# Designing a nanobody against a Copia-like domain protein

The target was the retrotransposon Copia-like N-terminal domain-containing protein of *Cajanus cajan*.

Target sequence: MAEIREETKEQGKPLRSTYDLNSNDGPGNIITQVQLRGENYDEWARAMRASLRARRKWGFIDGAIKQPKEGTIEMEDWWTVQSTLVSWILNTIEPNLRSTISYMENARDLWEDIRERFSITN

Starting nanobody, numbered sequentially: QVQLVETGGGLVQPGGSLKLSCAASGSISSMLRMGWYRQAPGKQRELVATMFMVGFTKSEDSVKGRFTISRDNAKNTVYLQMNSLKPEDTAVYYCNAVAWDRGPRRYWGQGTQVTVSS

Predicted structure:
């Protein structure tokens, strides 16, 4: 009974600051104008890193923001940000290349897959 | 301003099936995640299954292979298909969502009872 009432009081709560996003940083946004075309991997990577740092999200890519304990709501919030970052990264990839990129669960793995494919082949 | 409404709970015999629905309504531009938690009497609330906006899903180990989460993005609705139900699955099932409303915002449903008993 008391637990149910406390749950209804938690509606619309923002996530912790680590997992929060600015009102202008929606999941469908294009966070840099540099599109990955293959040959321009270094240019794309620099632009993306700068943009993610400005949004305080680069730590999800370089591992500084650690995965929380399994089974917690914080872990779900961590995955929510991972999903947003994956969307942001994919939205900066030229559409023809995007279809060749495997779905990845987290942004770090997606980033590393892109680096391995395009920094090696270039 | 987002409301989550669960349906589909009930009483079922062991080995049976139920399908839960959670519909989100209100001022939503997008859903960042939708999923299910459950709370059995005397226990802490635990994650059951979640779907994230890019289609990635996570499930608790004890329900893998038996429960499947799916969604209808046009209706902002997530489903939980529960098969091979066991008495240990008896709990109140809560929908949980994070929706975009000038930033990510967390919402809970009021819960739907699932009882697995002979």
């Amino acid at each position: 009974m008391a637990e149910i009432r406390e749950e209804t009081k938690e509606q619309g709560k923002p996530l912790r600051s680590t997992y929060d996003l600015n009102s202008n940083d929606g999941p469908g946004n294009i966070i840099t104008q540099v599109q990955l075309r293959g040959e321009n991997y270094d240019e794309w990577a620099r632009a993306m890193r700068a943009s993610l740092r400005a949004r305080r999200k680069w730590g999800f890519i370089d591992g500084a923001i650690k995965q929380p304990k399994e089974g917690t709501i914080e872990m779900e919030d961590w995955w929510t940000v991972q999903s947003t970052l994956v969307s942001w990264i994919l939205n900066t990839i030229e559409p023809n290349l995007r279809s060749t990129i495997s779905y990845m669960e987290n942004a770090r793995d997606l980033w590393e897959d892109i680096r391995e494919r395009f920094s090696i082949t270039n | 301003q987002v409301q989550l409404v669960e349906t589909g709970g009930g009483l079922v015999q062991p080995g049976g099936s139920l399908k839960l629905s959670c519909a989100a309504s209100g001022s939503i531009s997008s859903m960042l995640r939708m999923g299910w938690y459950r709370q059995a009497p005397g226990k802490q609330r635990e994650l059951v299954a979640t779907m994230f906006m890019v289609g990635f899903t996570k499930s608790e180990d004890s329900v893998k292979g038996r429960f499947t989460i799916s969604r209808d993005n046009a209706k902002n609705t997530v489903y939980l298909q529960m098969n091979s139900l066991k008495p240990e699955d008896t709990a109140v099932y809560y929908c949980n969502a994070v929706a975009w409303d000038r930033g990510p915002r967390r919402y809970w449903g009021q819960g739907t009872q699932v009882t697995v008993s002979s």

All structures and effects on binding were computed from predictions of the interface, not measured.

## Step 1: G55E/P104I

The binder's Gly55, in CDR2, grazed target Tyr103, while Pro104, in CDR3, lay against target Leu15, Asp20 and Leu21. The predicted verdict was worse, so both replacements were dropped. Ile104 added backbone hydrogen bonds, but Glu55 found no steady partner and neighbouring Val54 lost its hydrogen bond to target Ser83. Removing glycine may have strained CDR2, though either change could have been responsible.

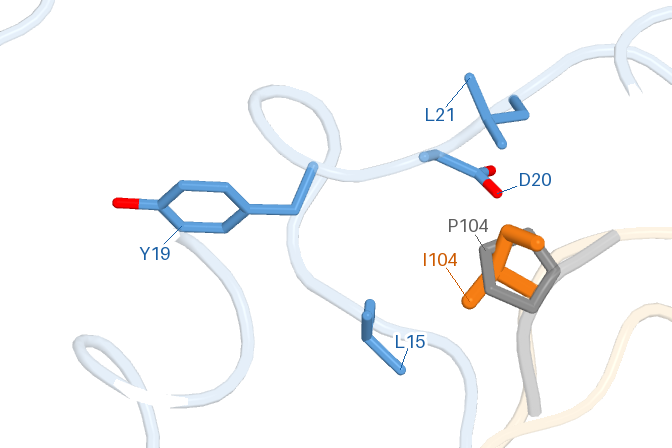
P104I beside target Leu15, Asp20 and Leu21, with the old side chain gray, the new one orange and the target blue. Only one of the repeated predictions is pictured each time, with dashes for its possible hydrogen bonds; only those that persist from model to model count as bonds in the text.

## Step 2: R102H

Arg102, in CDR3, only brushed target Ser23. With R102H, the modelled hold was essentially unchanged, and arginine stayed. Histidine was equally peripheral, suggesting little was at stake here.

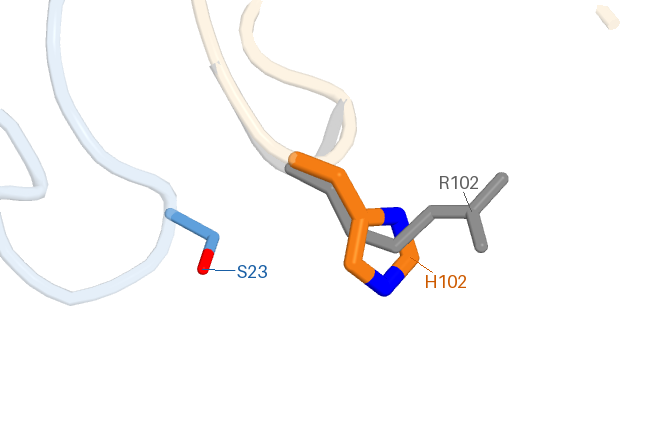
R102H near target Ser23.

## Step 3: K58R

Lys58, in CDR2, formed a salt bridge with target Glu70 and rested on Trp79. Predicted binding under K58R was improved, making this the best design so far. Arginine kept both contacts and also paired with target Glu76, probably because its broad charged tip could span two carboxylates.

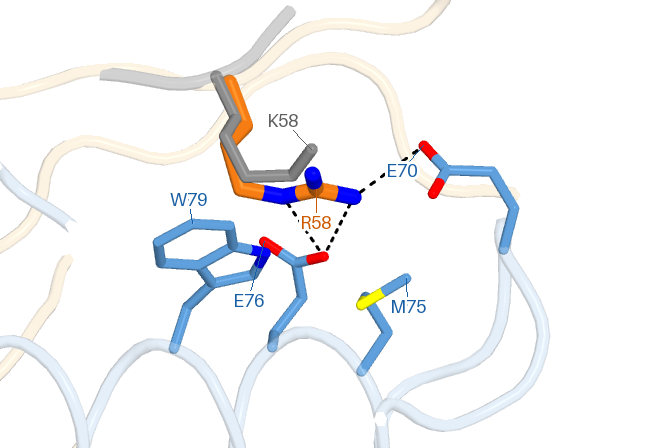
K58R with target Glu70, Glu76 and Trp79.

## Step 4: R105W/R106G

In CDR3, Arg105 touched target Gly12 and Pro14. Arg106 made backbone hydrogen bonds with target Gly12 and Lys13, leaned on Leu15 and Ile73, and formed a salt bridge with Asp77. The variant was predicted to perform far worse than the best design so far and was discarded. The pose shifted, with Trp105 meeting target Ile4 and Gly106 holding nothing steadily. Added bulk beside a flexible glycine may have undone the backbone pairing.

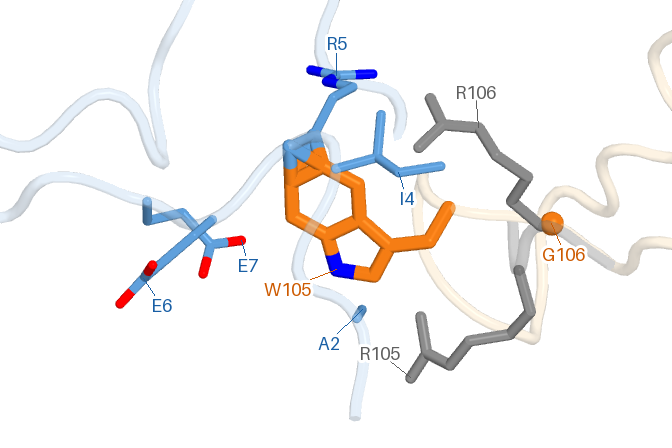
R105W/R106G near target Ile4, Arg5 and Glu7, with the earlier binder overlaid on the new pose.

## Step 5: F52Y/M53F

In CDR2, Phe52 sat against target Trp79 and Thr80, and Met53 against Pro27. The computed call was better, and both replacements were kept. Tyr52 preserved the packing and hydrogen-bonded to target Glu76, plausibly through its hydroxyl. Phe53 retained target Pro27, reached Ser87 and made a backbone hydrogen bond to Ser83. Either could have supplied the gain.

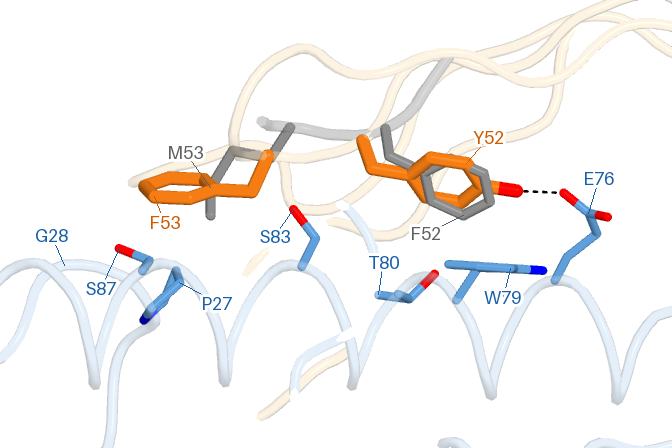
F52Y/M53F among target Pro27, Glu76, Trp79, Ser83 and Ser87.

## Step 6: R58K/P104A

Arg58 now paired with target Glu76 and lay on Trp79, while Pro104 still touched Leu15, Asp20 and Leu21. With R58K/P104A, the predicted hold tightened, and this became the best design so far. The restored lysine formed a salt bridge with target Glu105, and Ala104 paired backbone to backbone with Leu21. Alanine has the amide hydrogen that proline lacks, which may have helped, but its contribution was not isolated.

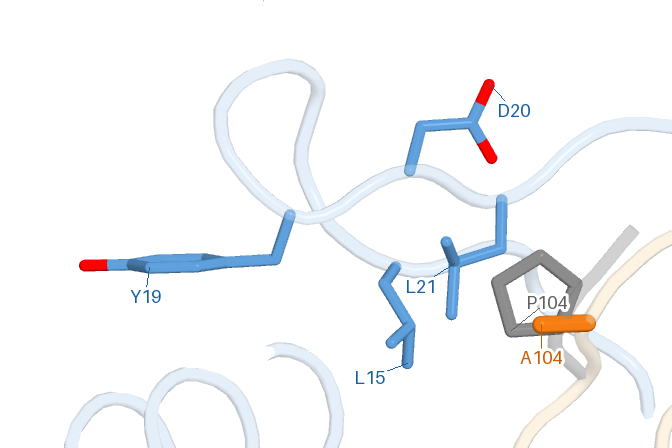
P104A beside target Leu15, Asp20 and Leu21.

## Step 7: F56R/A104I

Phe56, in CDR2, covered target Trp79, Ser83 and Glu105, and Ala104 held Leu21. Predicted binding under F56R/A104I was severely impaired, and neither replacement survived. No reliable pose emerged, so contacts could not explain the result.

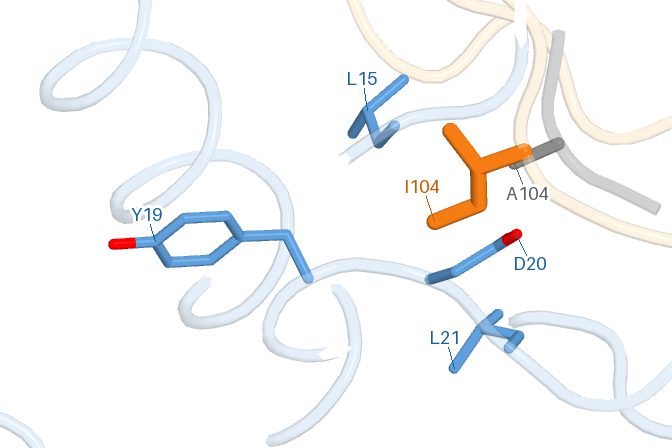
A104I with target Leu15, Asp20 and Leu21.

## Step 8: W100H/R105H

Trp100, in CDR3, hydrogen-bonded to the backbone of target Asn22 and lay along Ser23, Asp25, Gly26 and Pro27. Arg105 touched target Pro14 and hydrogen-bonded to Gly12. The variant performed on par with the best design so far in the prediction and was not adopted. His100 kept its predecessor's contacts except Pro27, and His105 lost its hydrogen bond but stayed against the target loop. Smaller rings apparently sufficed.

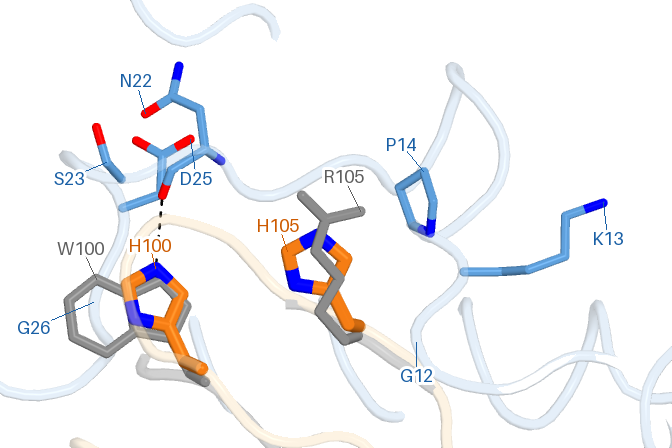
W100H/R105H along target Gly12 to Pro14, Asn22, Ser23, Asp25 and Gly26.

## Step 9: S30W/T50N

Ser30, in CDR1, touched target Pro27, and Thr50, in CDR2, hydrogen-bonded to Glu76. The predicted verdict was no real difference, so both originals remained. Trp30 extended to target Gly28 without evident benefit, while the amide of Asn50 seemed to substitute for threonine's hydroxyl at Glu76.

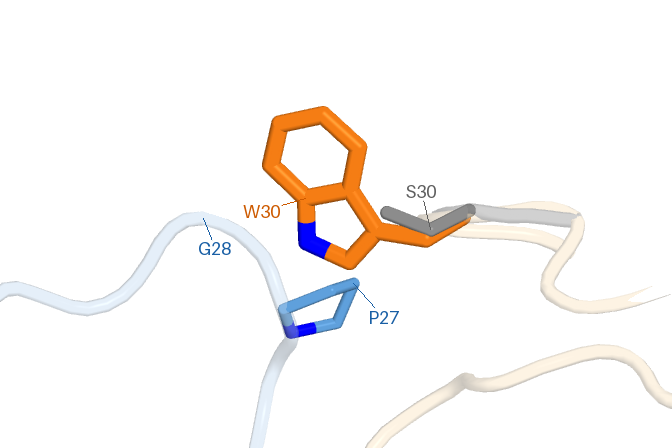
S30W beside target Pro27 and Gly28.

## Step 10: R106L

Arg106 still joined the backbone of target Gly12 and Lys13 and contacted Leu15, Ile73 and Asp77. With R106L, the modelled hold was about the same, and arginine was retained. Leucine kept only the backbone hydrogen bonds. Read alongside step 4, this suggested that the pairing mattered more than the salt bridge.

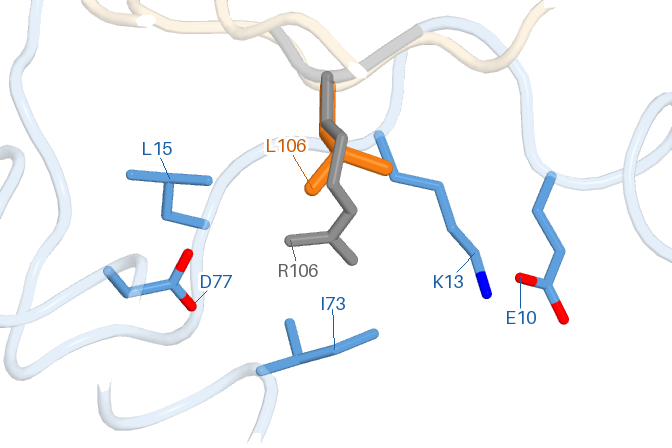
R106L with target Lys13, Leu15, Ile73 and Asp77.

## Step 11: Y52T/A104G

Tyr52 hydrogen-bonded to target Glu76 and packed against it, Trp79 and Thr80, while Ala104 paired with Leu21. Predicted binding under Y52T/A104G was greatly impaired, and the pair was rejected. Thr52 kept target Trp79 and bonded to Ser83 but lost Glu76 and Thr80. Gly104 let go of target Leu21. Lost ring packing and a looser CDR3 may both have contributed.

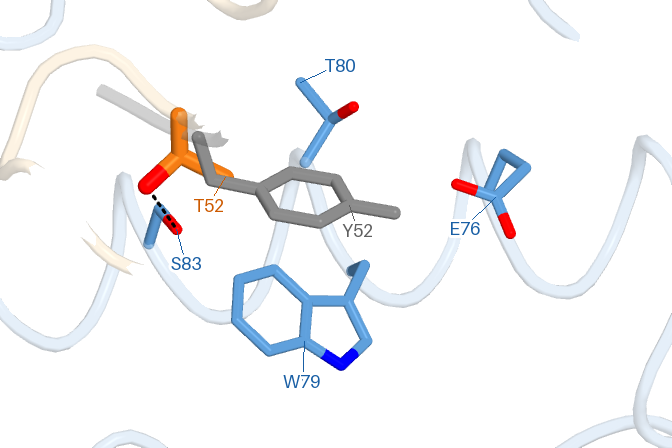
Y52T with target Glu76, Trp79, Thr80 and Ser83.

## Step 12: R102H

Arg102 now skimmed target Asn22 and Ser23. The histidine variant was again predicted to match the best design so far and was set aside. His102 settled against target Ser23, apparently too minor a contact to matter.

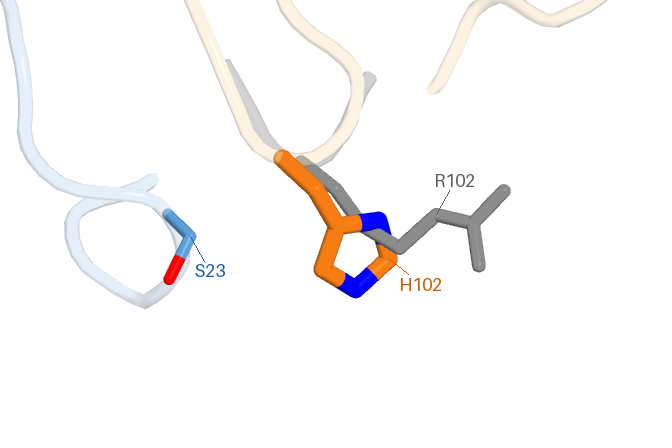
R102H beside target Ser23.

## Step 13: R33H/Y52T

Arg33, in CDR1, formed a salt bridge with target Asp77 and hydrogen bonds to Thr80 and the Glu76 backbone. Tyr52 engaged target Glu76, Trp79 and Thr80. The computed call was worse, and neither was kept. His33 still bonded to target Glu76 but lost Asp77, while Thr52 touched only Trp79 and Ser83. Both shorter side chains probably fitted this helix less well, though their effects could not be separated.

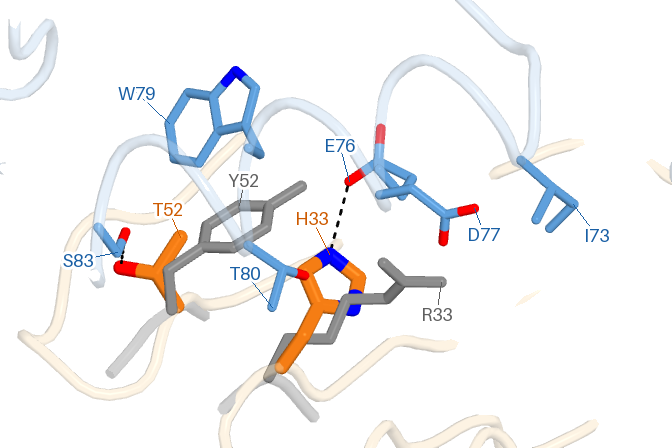
R33H/Y52T facing target Glu76, Asp77, Trp79, Thr80 and Ser83.

## Step 14: Y52L

Tyr52, spanning target Glu76, Trp79 and Thr80, was here replaced alone. With Y52L, the predicted hold loosened sharply, so tyrosine stayed. Leucine touched only target Trp79, and the binder's Thr50 and Phe53 lost their hydrogen bonds to Glu76 and Ser83, respectively. Hydrophobicity alone seemed insufficient: a flat ring probably helped seat the surrounding loop.

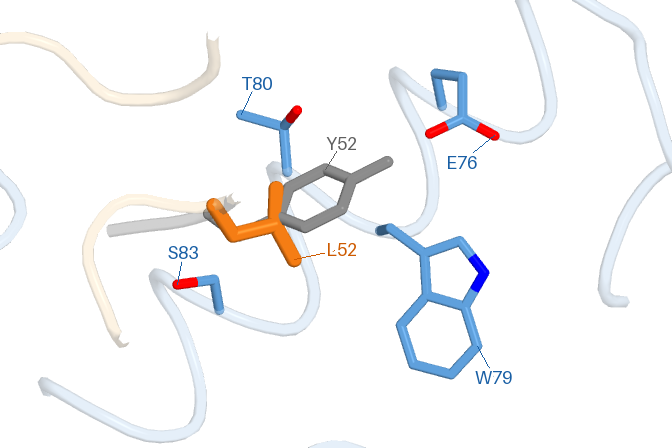
Y52L with target Glu76, Trp79, Thr80 and Ser83.

## Step 15: Y52L/V54F

Tyr52 had the same partners, while Val54 made a backbone hydrogen bond to target Ser83 and touched Val86 and Ser87. Predicted binding under Y52L/V54F was heavily impaired, and both were dropped. Phe54 reached target Leu90 and Tyr103 but lost Ser83, and Leu52 again held only Trp79. Since Y52L alone was predicted to be very costly, V54F could be judged only as failing to rescue it.

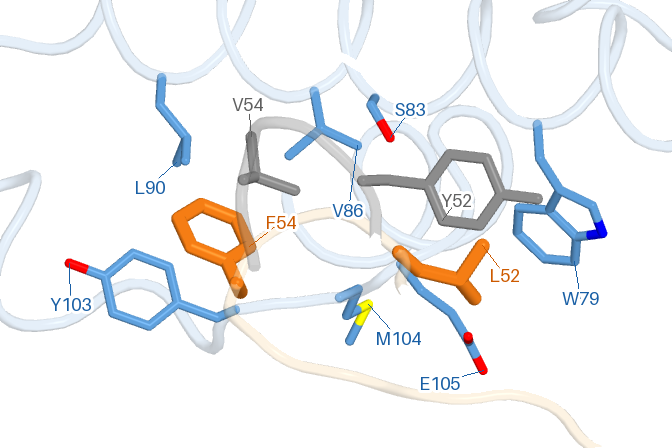
Y52L/V54F with target Trp79, Ser83, Val86, Leu90 and Tyr103.

## Step 16: F56S

Phe56 lay across target Trp79, Ser83 and Glu105. The F56S variant was predicted to perform worse than the best design so far and was discarded. Serine merely grazed target Tyr103 and Glu105, probably being too small to replace the ring's packing on Trp79.

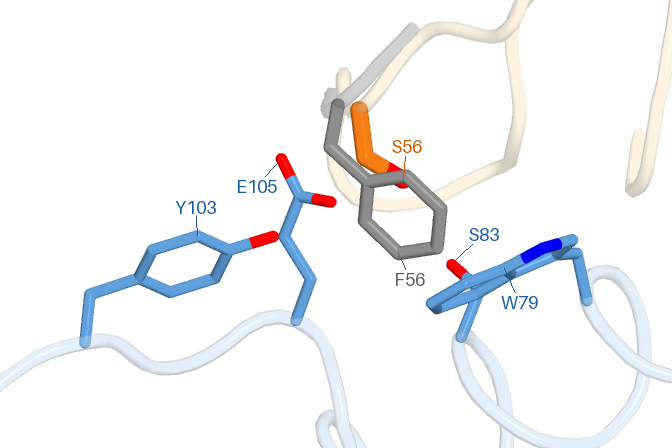
F56S near target Trp79, Ser83, Tyr103 and Glu105.

## Step 17: W100L

Trp100 bonded to target Asn22 and lined Ser23 and Asp25 through Pro27. The predicted verdict was little difference, and tryptophan remained. Leucine traded all those contacts for one with target Leu21, suggesting that tryptophan contributed less than its footprint implied.

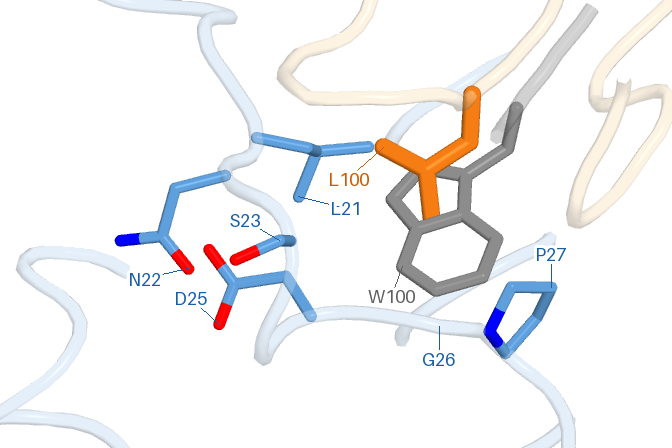
W100L beside target Leu21 to Ser23 and Asp25 to Pro27.

## The resulting design

The best design overall came from step 6 and differed from the start by F52Y/M53F/P104A. It was predicted to bind far better than the starting nanobody, with a confidently modelled interface.

Final sequence: QVQLVETGGGLVQPGGSLKLSCAASGSISSMLRMGWYRQAPGKQRELVATMYFVGFTKSEDSVKGRFTISRDNAKNTVYLQMNSLKPEDTAVYYCNAVAWDRGARRYWGQGTQVTVSS

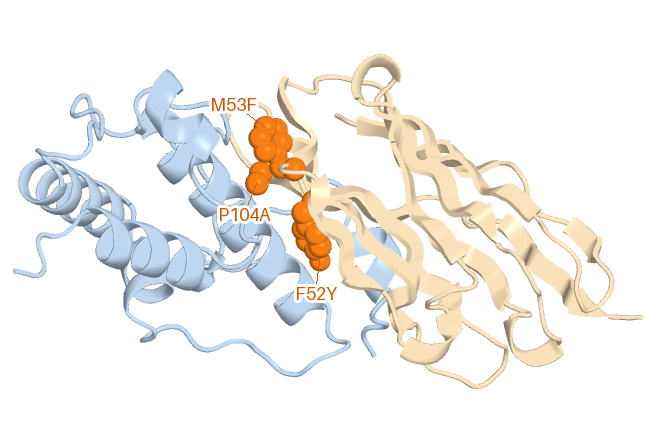
The final complex, with the target pale blue, the binder pale orange and side chains that differ from the start as orange spheres.

## What this target wants from a binder

The predictions favored aromatic CDR2 side chains against the target helix bearing Glu76, Trp79, Thr80 and Ser83. The clearest evidence was for the binder's Tyr52, which combined a ring with a hydrogen bond, and Phe56, which covered target Trp79. Phe53 belonged to a favored pair but was never tested alone. Around these rings, the favored designs met target carboxylates with hydrogen-bond donors and positive charges at binder positions 33, 50 and 58.

In CDR3, the predictions favored backbone pairing with the target's N-terminal loop, through alanine at binder position 104 and either arginine or leucine at 106. Binder positions 30, 100, 102 and 105 accepted some substitutions without predicted gain.

The models argued against leucine at binder position 52 and serine at 56. Threonine at 52, isoleucine at 104 and glycine at 104 or 106 also warranted caution, although these appeared only in disfavored double replacements.